Side-chain swaps in a minibinder against a peptidase C51 domain-containing protein

The target was a peptidase C51 domain-containing protein from Acetobacteraceae, and the sequence used may represent one domain of it. The site combined a short helix bearing exposed hydrophobic side chains with a neighbouring loop rich in proline and other nonpolar residues.

Target sequence: MHYVSHTRYSEHQRIEAEFRHSRLQCVPYAREVSHIDITGDAFLWWAKAAGRYARGNTPHVGAVLNFRPIHRMPLGHVAVVTAVLDSRTILVTQANWVPGTITNDVTVQDVSPDNNWTEVRVELGNSSALGSIYPTYGFIYKSAPIETVIARNGGSGNEVAEAPVSRPVAAEAPNRNLQ

Starting binder, 71 residues: MEEELKALEKQDEMWFDEFMKMIEDYEENAGDDPNSEEAKEYFKAMDNMAEALVEIEEDIEELKKKIAAAQ

Modelled complex:
């Protein structure tokens, strides 16, 4: 099933049409869909987001899930969240996960022990089955980091800000202002 | 061909380990400011290593296909 609900439908379909006739890459597609303006290979997005975009371990629609490098995917990968179905299940849209294609409504399941999305399984094509476990950095959000907002405003009134990630290890590109 | 494959797989493992260390080194030494000249030099080096890894993985897959076809 290849559709996107809600108000972004026509923009998403325009972007898909544009990318179907060019050499597909996950990064330019994710940038166009998410409006998170980071360039370069996917494994660098987490680092480049520091100080510019908020980062965390909670899925939000429009956020970018950033996969870590592994042997068979040394450039990493990026996918854009299109739905949050429950505490451990989201749908994403992405280019080049299946080489040369755009895939929509792809199920991604969090299998990390702490529900922090650092270990995920991704739906195998044409089936409801989930594939291997992939490590991630976490999510990059369109919003500015809370520390940047606090520093600019003198630290006032940011009760609804995206929470800093307080877990150990797997998101090892933390915002330096947290330490 | 089997010996060549083992050599490529060993090289790939070593290069991937070096690549991951380079990412960690960046985070420790230049992670403060991704726009600094030091960070940009790290990004160039990491991009070059990532490209080399893609190439060796393609060589490995091509060799595996040749071995399978000789079966």
């Amino acid at each position: 099933m290849h559709y996107v609900s809600h108000t972004r439908y026509s923009e998403h379909q325009r972007i898909e049409a544009e990318f179907r006739h060019s050499r597909l890459q996950c990064v330019p597609y994710a940038r166009e869909v998410s409006h998170i303006d980071i360039t370069g290979d996917a494994f660098l997005w987490w680092a480049k987001a520091a100080g510019r975009y908020a980062r965390g371990n909670t899925p939000h629609v429009g956020a970018v899930l950033n996969f870590r490098p592994i042997h068979r995917m040394p450039l990493g990968h990026v996918a854009v969240v299109t739905a949050v179905l429950d505490s451990r299940t989201i749908l994403v849209t992405q280019a080049n996960w299946v080489p040369g294609t755009i895939t929509n409504d792809v199920t991604v399941q969090d299998v990390s022990p702490d529900n922090n999305w650092t270990e995920v399984r991704v739906e195998l094509g044409n089936s409801s089955a989930l594939g291997s476990i992939y490590p991630t950095y976490g999510f990059i959000y369109k919003s500015a980091p809370i520390e940047t907002v606090i520093a600019r405003n003198g630290g006032s009134g940011n009760e609804v800000a995206e929470a800093p990630v307080s877990r150990p290890v797997a998101a090892e590109a933390p915002n330096r202002n947290l330490q | 061909m089997e010996e060549e494959l083992k050599a490529l797989e060993k090289q790939d493992e070593m290069w991937f380990d070096e690549f991951m260390k380079m990412i960690e080194d960046y985070e420790e030494n230049a992670g403060d400011d991704p726009n600094s000249e030091e960070a940009k030099e790290y990004f160039k080096a990491m991009d070059n290593m990532a490209e080399a890894l893609v190439e060796i993985e393609e060589d490995i897959e091509e060799l595996k296909k040749k071995i399978a076809a000789a079966q």

Every structure and binding outcome described here was computed, and none was measured.

The starting binder used two helices. From the first, Phe16, Phe19 and Met20 met the target loop around Pro69, while Phe19, Ile23 and Tyr26 reached the target helix at Phe43 or Ala47. From the second, the binder's own Phe43, with Met46 and Ala50, covered that helix, and Leu53 and Val54 met target Pro74 and Leu75. Each design was made from the best one so far, termed the parent.

The first design combined F16W and E37P. Binder Phe16 had rested against target Pro69, Ile70 and His71, whereas Glu37, in the second helix, had no lasting contact. The binder bearing both swaps was predicted to outperform the parent and replaced it. Trp16 kept the old contacts and added target Pro74, although binder Met20 and Ile23 lost theirs. The larger indole ring probably covered more of the loop, but its contribution could not be separated from that of Pro37, which stayed clear of the target.

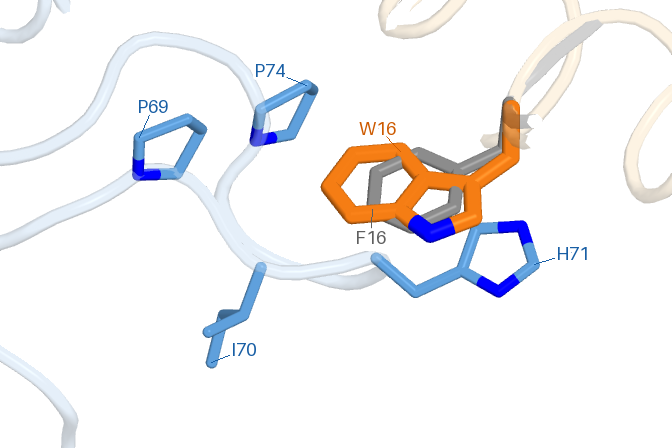
F16W, with the old side chain gray, the new one orange, and target Pro69, Ile70, His71 and Pro74 blue. Dashes in these pictures mark polar contacts in a single prediction; only those that persist from model to model count as bonds in the text.

F43Y and E57D altered the second helix, where Phe43 had lain against target Leu44, Ala47 and Lys48, and Glu57 had hydrogen-bonded to target His71. Judged against the parent, the pair diminished predicted binding. The binder shifted, Tyr43 lost Ala47, and Asp57 only grazed target His71 and Pro74. Aspartate may have been too short for the hydrogen bond, or the added hydroxyl may have suited the nonpolar patch poorly.

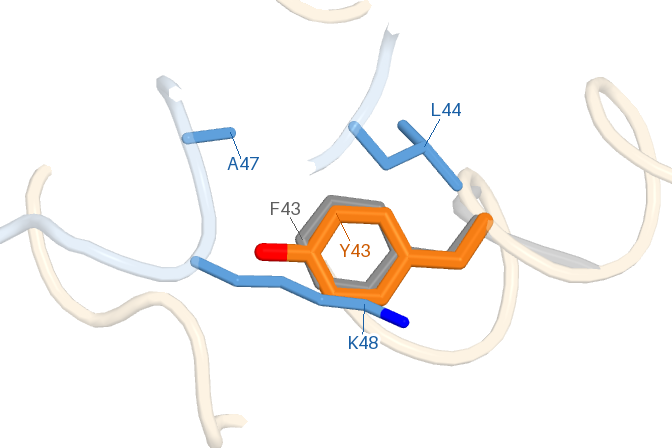
F43Y beside target Leu44, Ala47 and Lys48.

F43Y was next paired with A50M, replacing an alanine that sat against target Phe43. Built from the same parent, this variant was predicted to be by far the weaker binder. It could not be placed reliably on the target. Because Tyr43 had been compatible with a defined complex in the preceding design, crowding by methionine was a plausible cause, though A50M was never tested alone.

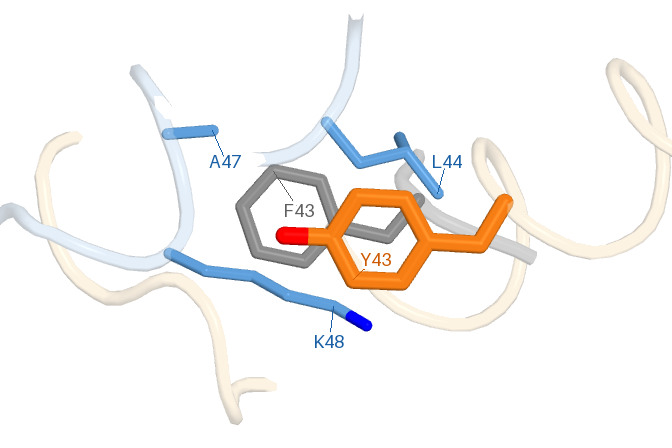
F43Y in this design, with target Leu44, Ala47 and Lys48.

F43E and E57H replaced the binder's ring on the target helix and its hydrogen-bond partner for target His71. The modelled complex bound far less tightly than that of the parent. No dependable arrangement emerged. A carboxylate would be costly to bury against target Leu44 and Ala47, although the new histidine may also have contributed.

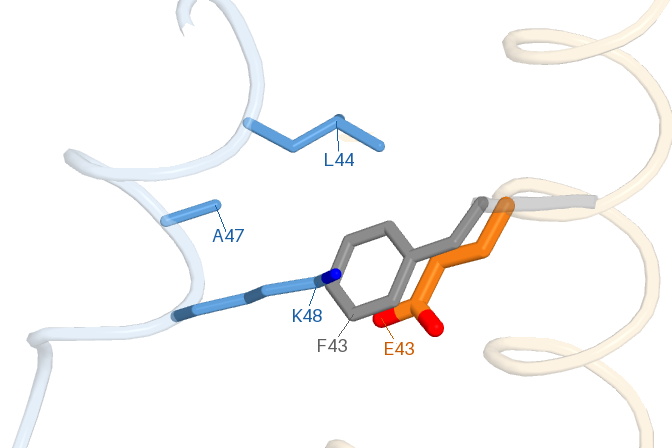
F43E overlaid on the parent's pose, with target Leu44, Ala47 and Lys48.

D47E lengthened a second-helix aspartate that had lain near the similarly charged target Asp41. Predicted affinity improved over the parent, and the swap was carried forward. Glu47 remained near that charge but hydrogen-bonded to the Asp41 backbone and leaned against target Asp41 and Leu44. The binder shifted, bringing its Phe19 onto target Pro74. The extra methylene apparently gave enough reach for contacts that outweighed the repulsion.

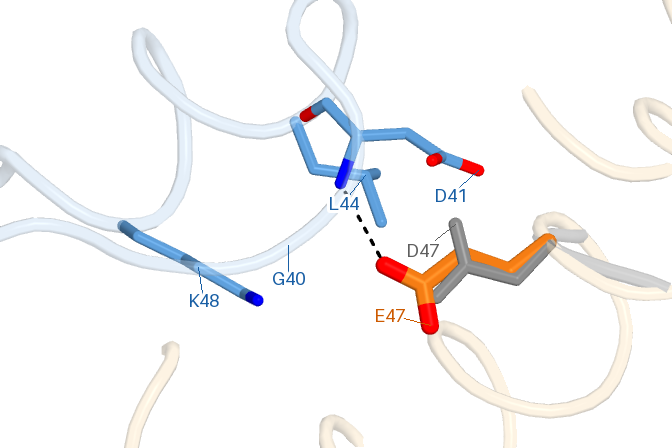
D47E with target Gly40, Asp41, Leu44 and Lys48.

E13D shortened a first-helix glutamate that had only brushed target His71. The computed result was essentially no change from the parent, which was retained. Asp13 made the same glancing contact, consistent with a peripheral position. Binder Glu57 lost its hydrogen bond to His71 at no evident cost.

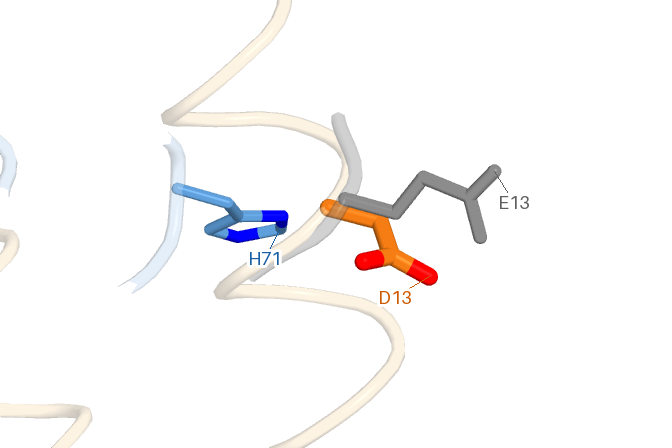
E13D beside target His71.

E47R and E55S replaced the glutamate bonded to the backbone of target Asp41 and another, further along the second helix, that had no persistent contact. The binder bearing them was predicted to underperform the parent by a wide margin. Its position on the target was unresolved. Arginine might have been expected to pair with Asp41, but it may have been too long or unable to reproduce the backbone hydrogen bond. An effect of Ser55 was not excluded.

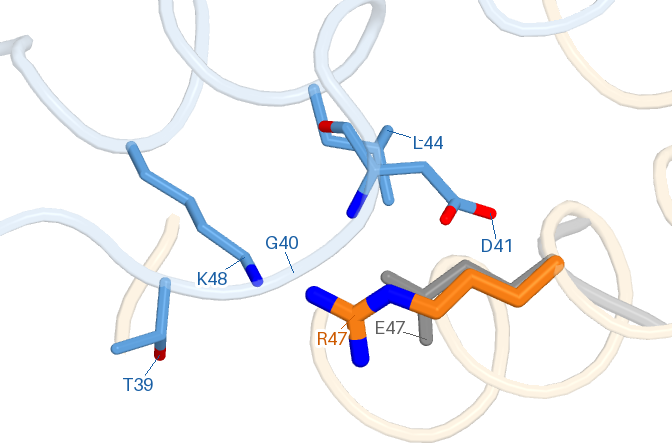
E47R overlaid on the parent's pose, with target Gly40, Asp41, Leu44 and Lys48.

V54R replaced a second-helix valine nestled against target Pro74 and Leu75. Judged against the parent, it greatly diminished predicted binding. Arg54 kept Leu75 but lost Pro74 and approached target Arg23 as the binder shifted. Charge repulsion and poorer nonpolar contact probably outweighed a new salt bridge between binder Glu58 and Arg23.

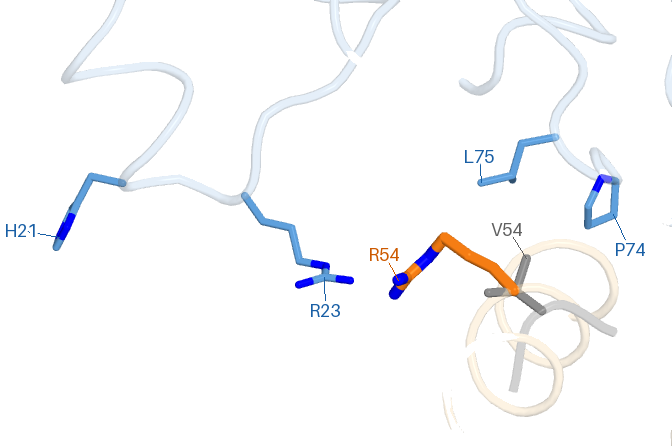
V54R with target His21, Arg23, Pro74 and Leu75.

E47Y placed an aromatic ring where the binder's glutamate had engaged target Asp41 and Leu44. This variant was predicted to be a much weaker binder than its parent. No trustworthy contacts could be assigned. Removing the like charge was evidently not enough, and the results with aspartate, arginine and tyrosine together suggested that glutamate's particular length and hydrogen bonding mattered here.

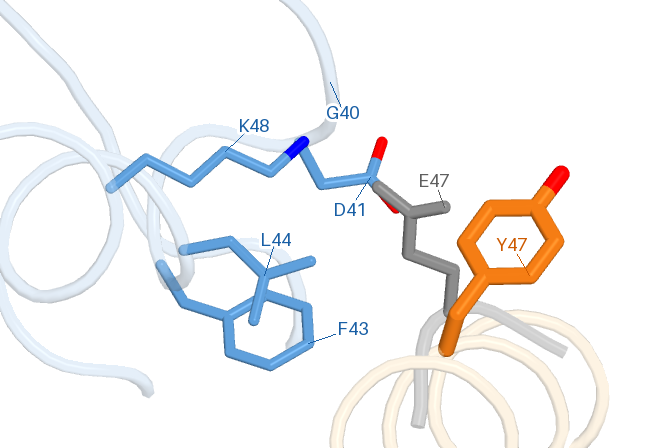
E47Y with target Asp41, Phe43, Leu44 and Lys48.

W16E and F19M changed two first-helix aromatics. Trp16 had spanned target Pro69, Ile70, His71 and Pro74, and Phe19 had bridged target Phe43 and both prolines. The modelled complex bound much less tightly than the parent's. The binder adopted a different orientation, with Glu16 near the negative charge of target Asp41 and Met19 touching only target Phe43. Losing the rings probably released the loop, although the two swaps were not separated.

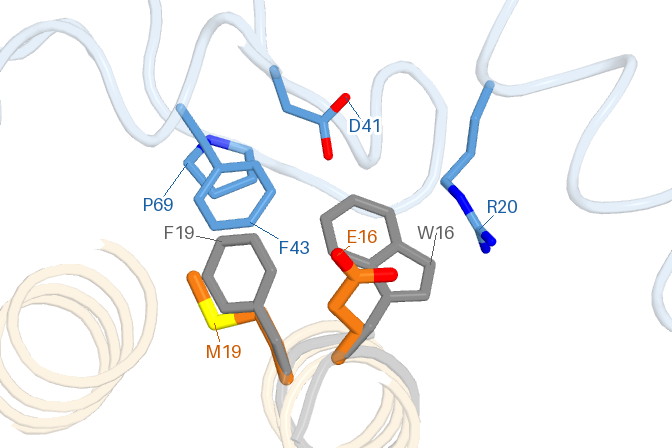
W16E and F19M with target Arg20, Asp41, Phe43 and Pro69.

E57L and D59F made the second helix more hydrophobic. Glu57 had bonded to target His71, while Asp59 had no regular partner on the target. The prediction showed no appreciable change, and the parent was kept. In a shifted complex, Leu57 touched target Arg72, Pro74 and Leu178, and Phe59 remained unengaged. Binder Glu47 gained target Phe43, but Phe19 lost Pro74, so gains and losses may have balanced.

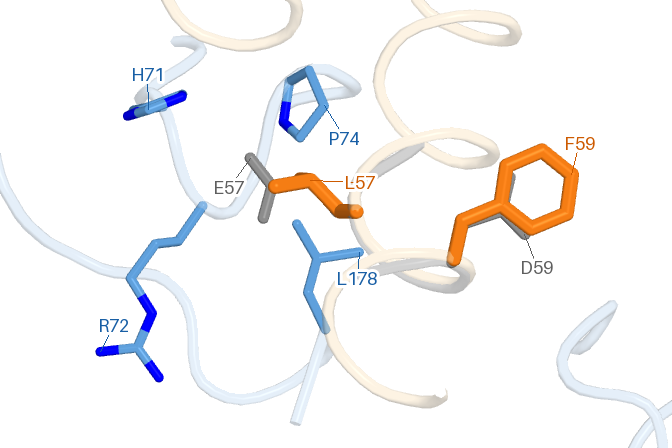
E57L and D59F with target His71, Arg72, Pro74 and Leu178.

F43V shrank the binder residue that covered target Leu44, Ala47 and Lys48. The binder bearing it was predicted to fall far short of the parent. It had no well-defined placement. This single swap suggested that hydrophobicity alone was insufficient, presumably because a short, branched side chain could not span the surface covered by the ring.

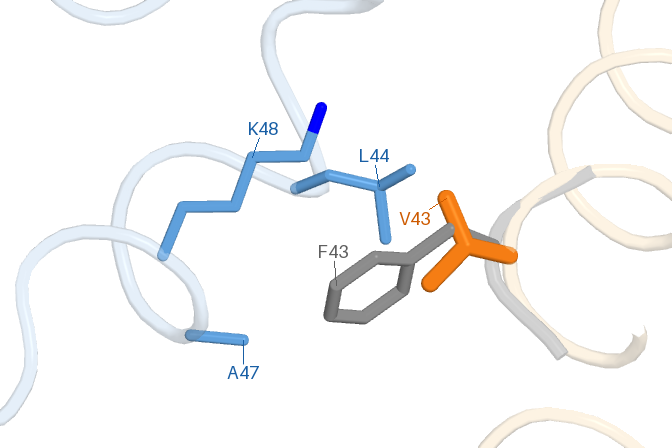
F43V overlaid on the parent's pose, with target Leu44, Ala47 and Lys48.

I23Y was combined with E58T. In this parent, first-helix Ile23 again touched target Phe43, while second-helix Glu58 made no consistent contact. Judged against the parent, the swaps sharply reduced predicted binding. The geometry of the complex was uncertain. Tyrosine may have crowded target Phe43, and threonine, which favors helices less than glutamate does, may have added to the cost.

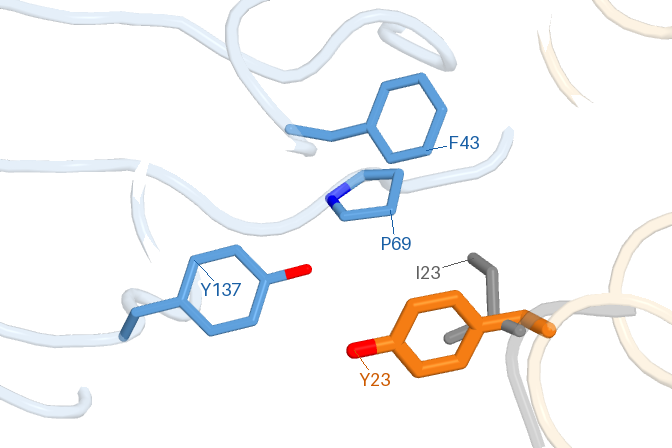
I23Y overlaid on the parent's pose, with target Phe43, Pro69 and Tyr137.

E55L and D59S replaced two second-helix acids, neither in sustained contact with the target. The variant was predicted to be neither clearly stronger nor weaker than the parent and was not kept. Leu55 and Ser59 were likewise unengaged, which probably explained the tolerance.

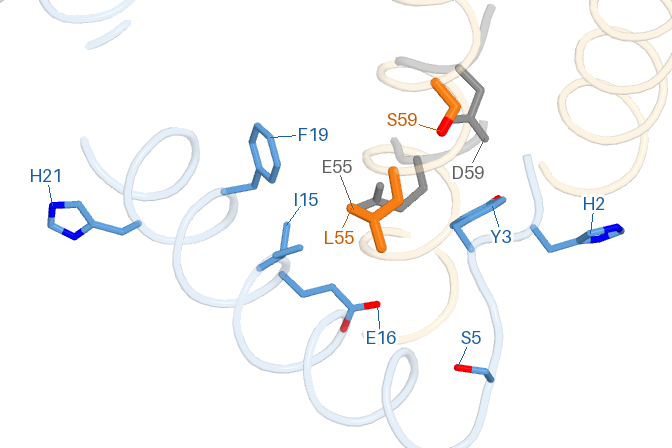
E55L and D59S with target residues including Ile15, Glu16, Phe19 and His21.

M49K and E57Q also lay in the second helix, where Met49 had no stable target contact and Glu57 had bonded to target His71. The modelled complex bound more tightly than the parent's, and this design became the new parent. Gln57 hydrogen-bonded to the His71 backbone, binder Glu47 gained contact with target Phe43, and Lys49 stayed off the interface. An amide can donate a hydrogen bond as well as accept one, which may have suited the loop backbone. Lysine could also have helped indirectly, by stabilizing an acidic helix.

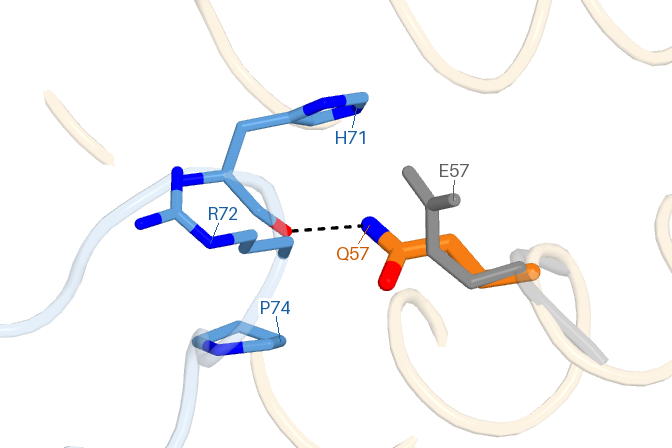
E57Q with target His71, Arg72 and Pro74.

E55D shortened a binder glutamate that now rested against target His21. Predicted affinity showed no real departure from the parent, which was retained. Asp55 lost that contact, suggesting that it had contributed little.

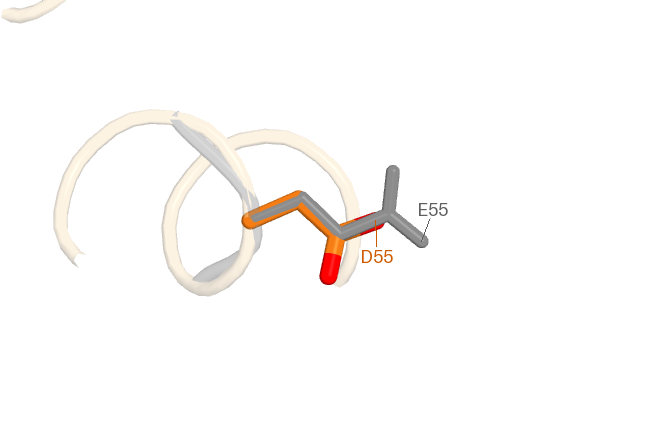
E55D, with no target residue near enough to be drawn.

E13D and K21E changed two first-helix residues that had no lasting target contact in this parent. The computed result was a regression from the parent. Neither new residue engaged the target, yet the binder sat differently. E13D had been neutral in an earlier parent, which pointed tentatively to K21E, but the contacts did not explain the decline.

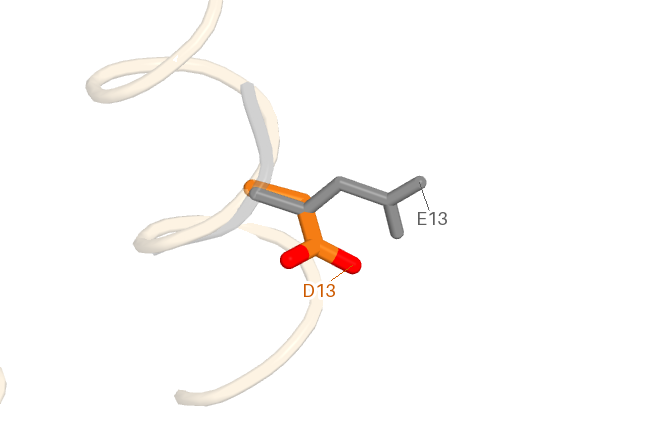
E13D, with no target residue within drawing range.

E51H and E55D replaced second-helix glutamates lying near the like charge of target Asp41 and against target His21, respectively. The binder bearing both was predicted to perform much like the parent and was not adopted. In a shifted complex, His51 hydrogen-bonded to Asp41 and touched target Leu75, while Asp55 again lacked a partner. The contacts did not reveal why this seemingly favorable exchange brought no gain.

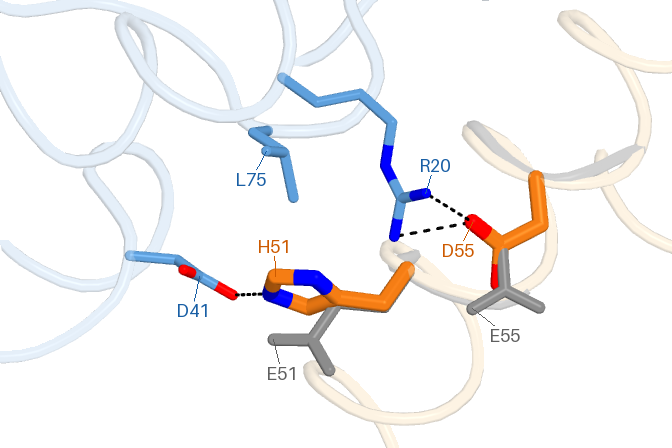
E51H and E55D with target Arg20, Asp41 and Leu75.

The best design overall carried F16W, E37P, D47E, M49K and E57Q. It was predicted to bind far better than the starting binder, and its interface was modelled with confidence.

Final sequence: MEEELKALEKQDEMWWDEFMKMIEDYEENAGDDPNSPEAKEYFKAMENKAEALVEIQEDIEELKKKIAAAQ

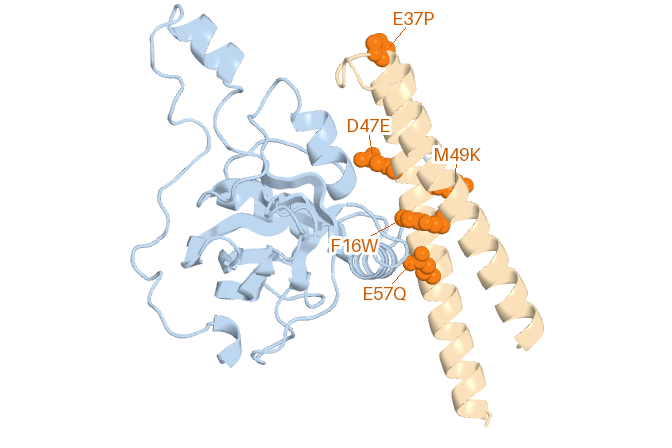
The whole final complex, with the target pale blue, the binder pale orange and side chains that differ from the start as orange spheres.

Taken together, the predictions favored a binder that covered both nonpolar patches with aromatic rings: Trp16 and Phe19 over the target loop at Pro69 and Pro74, and binder Phe43 over target Leu44, Ala47 and Lys48. Smaller nonpolar residues completed the surface, with Ala50 against target Phe43, and Leu53 and Val54 against the loop. The favored polar residues reached the target backbone, glutamate at binder position 47 for Asp41 and, less certainly, glutamine at 57 for His71. Binder positions 55 and 59 tolerated varied side chains.

The predictions disfavored valine at binder position 43, arginine at 54 and tyrosine or aspartate at 47. Paired swaps also argued, less directly, against acids at 16 or 43, tyrosine at 43, arginine at 47 and added bulk at 23 or 50. Close nonpolar fit and backbone hydrogen bonds appeared to serve this target better than simply matching its charges.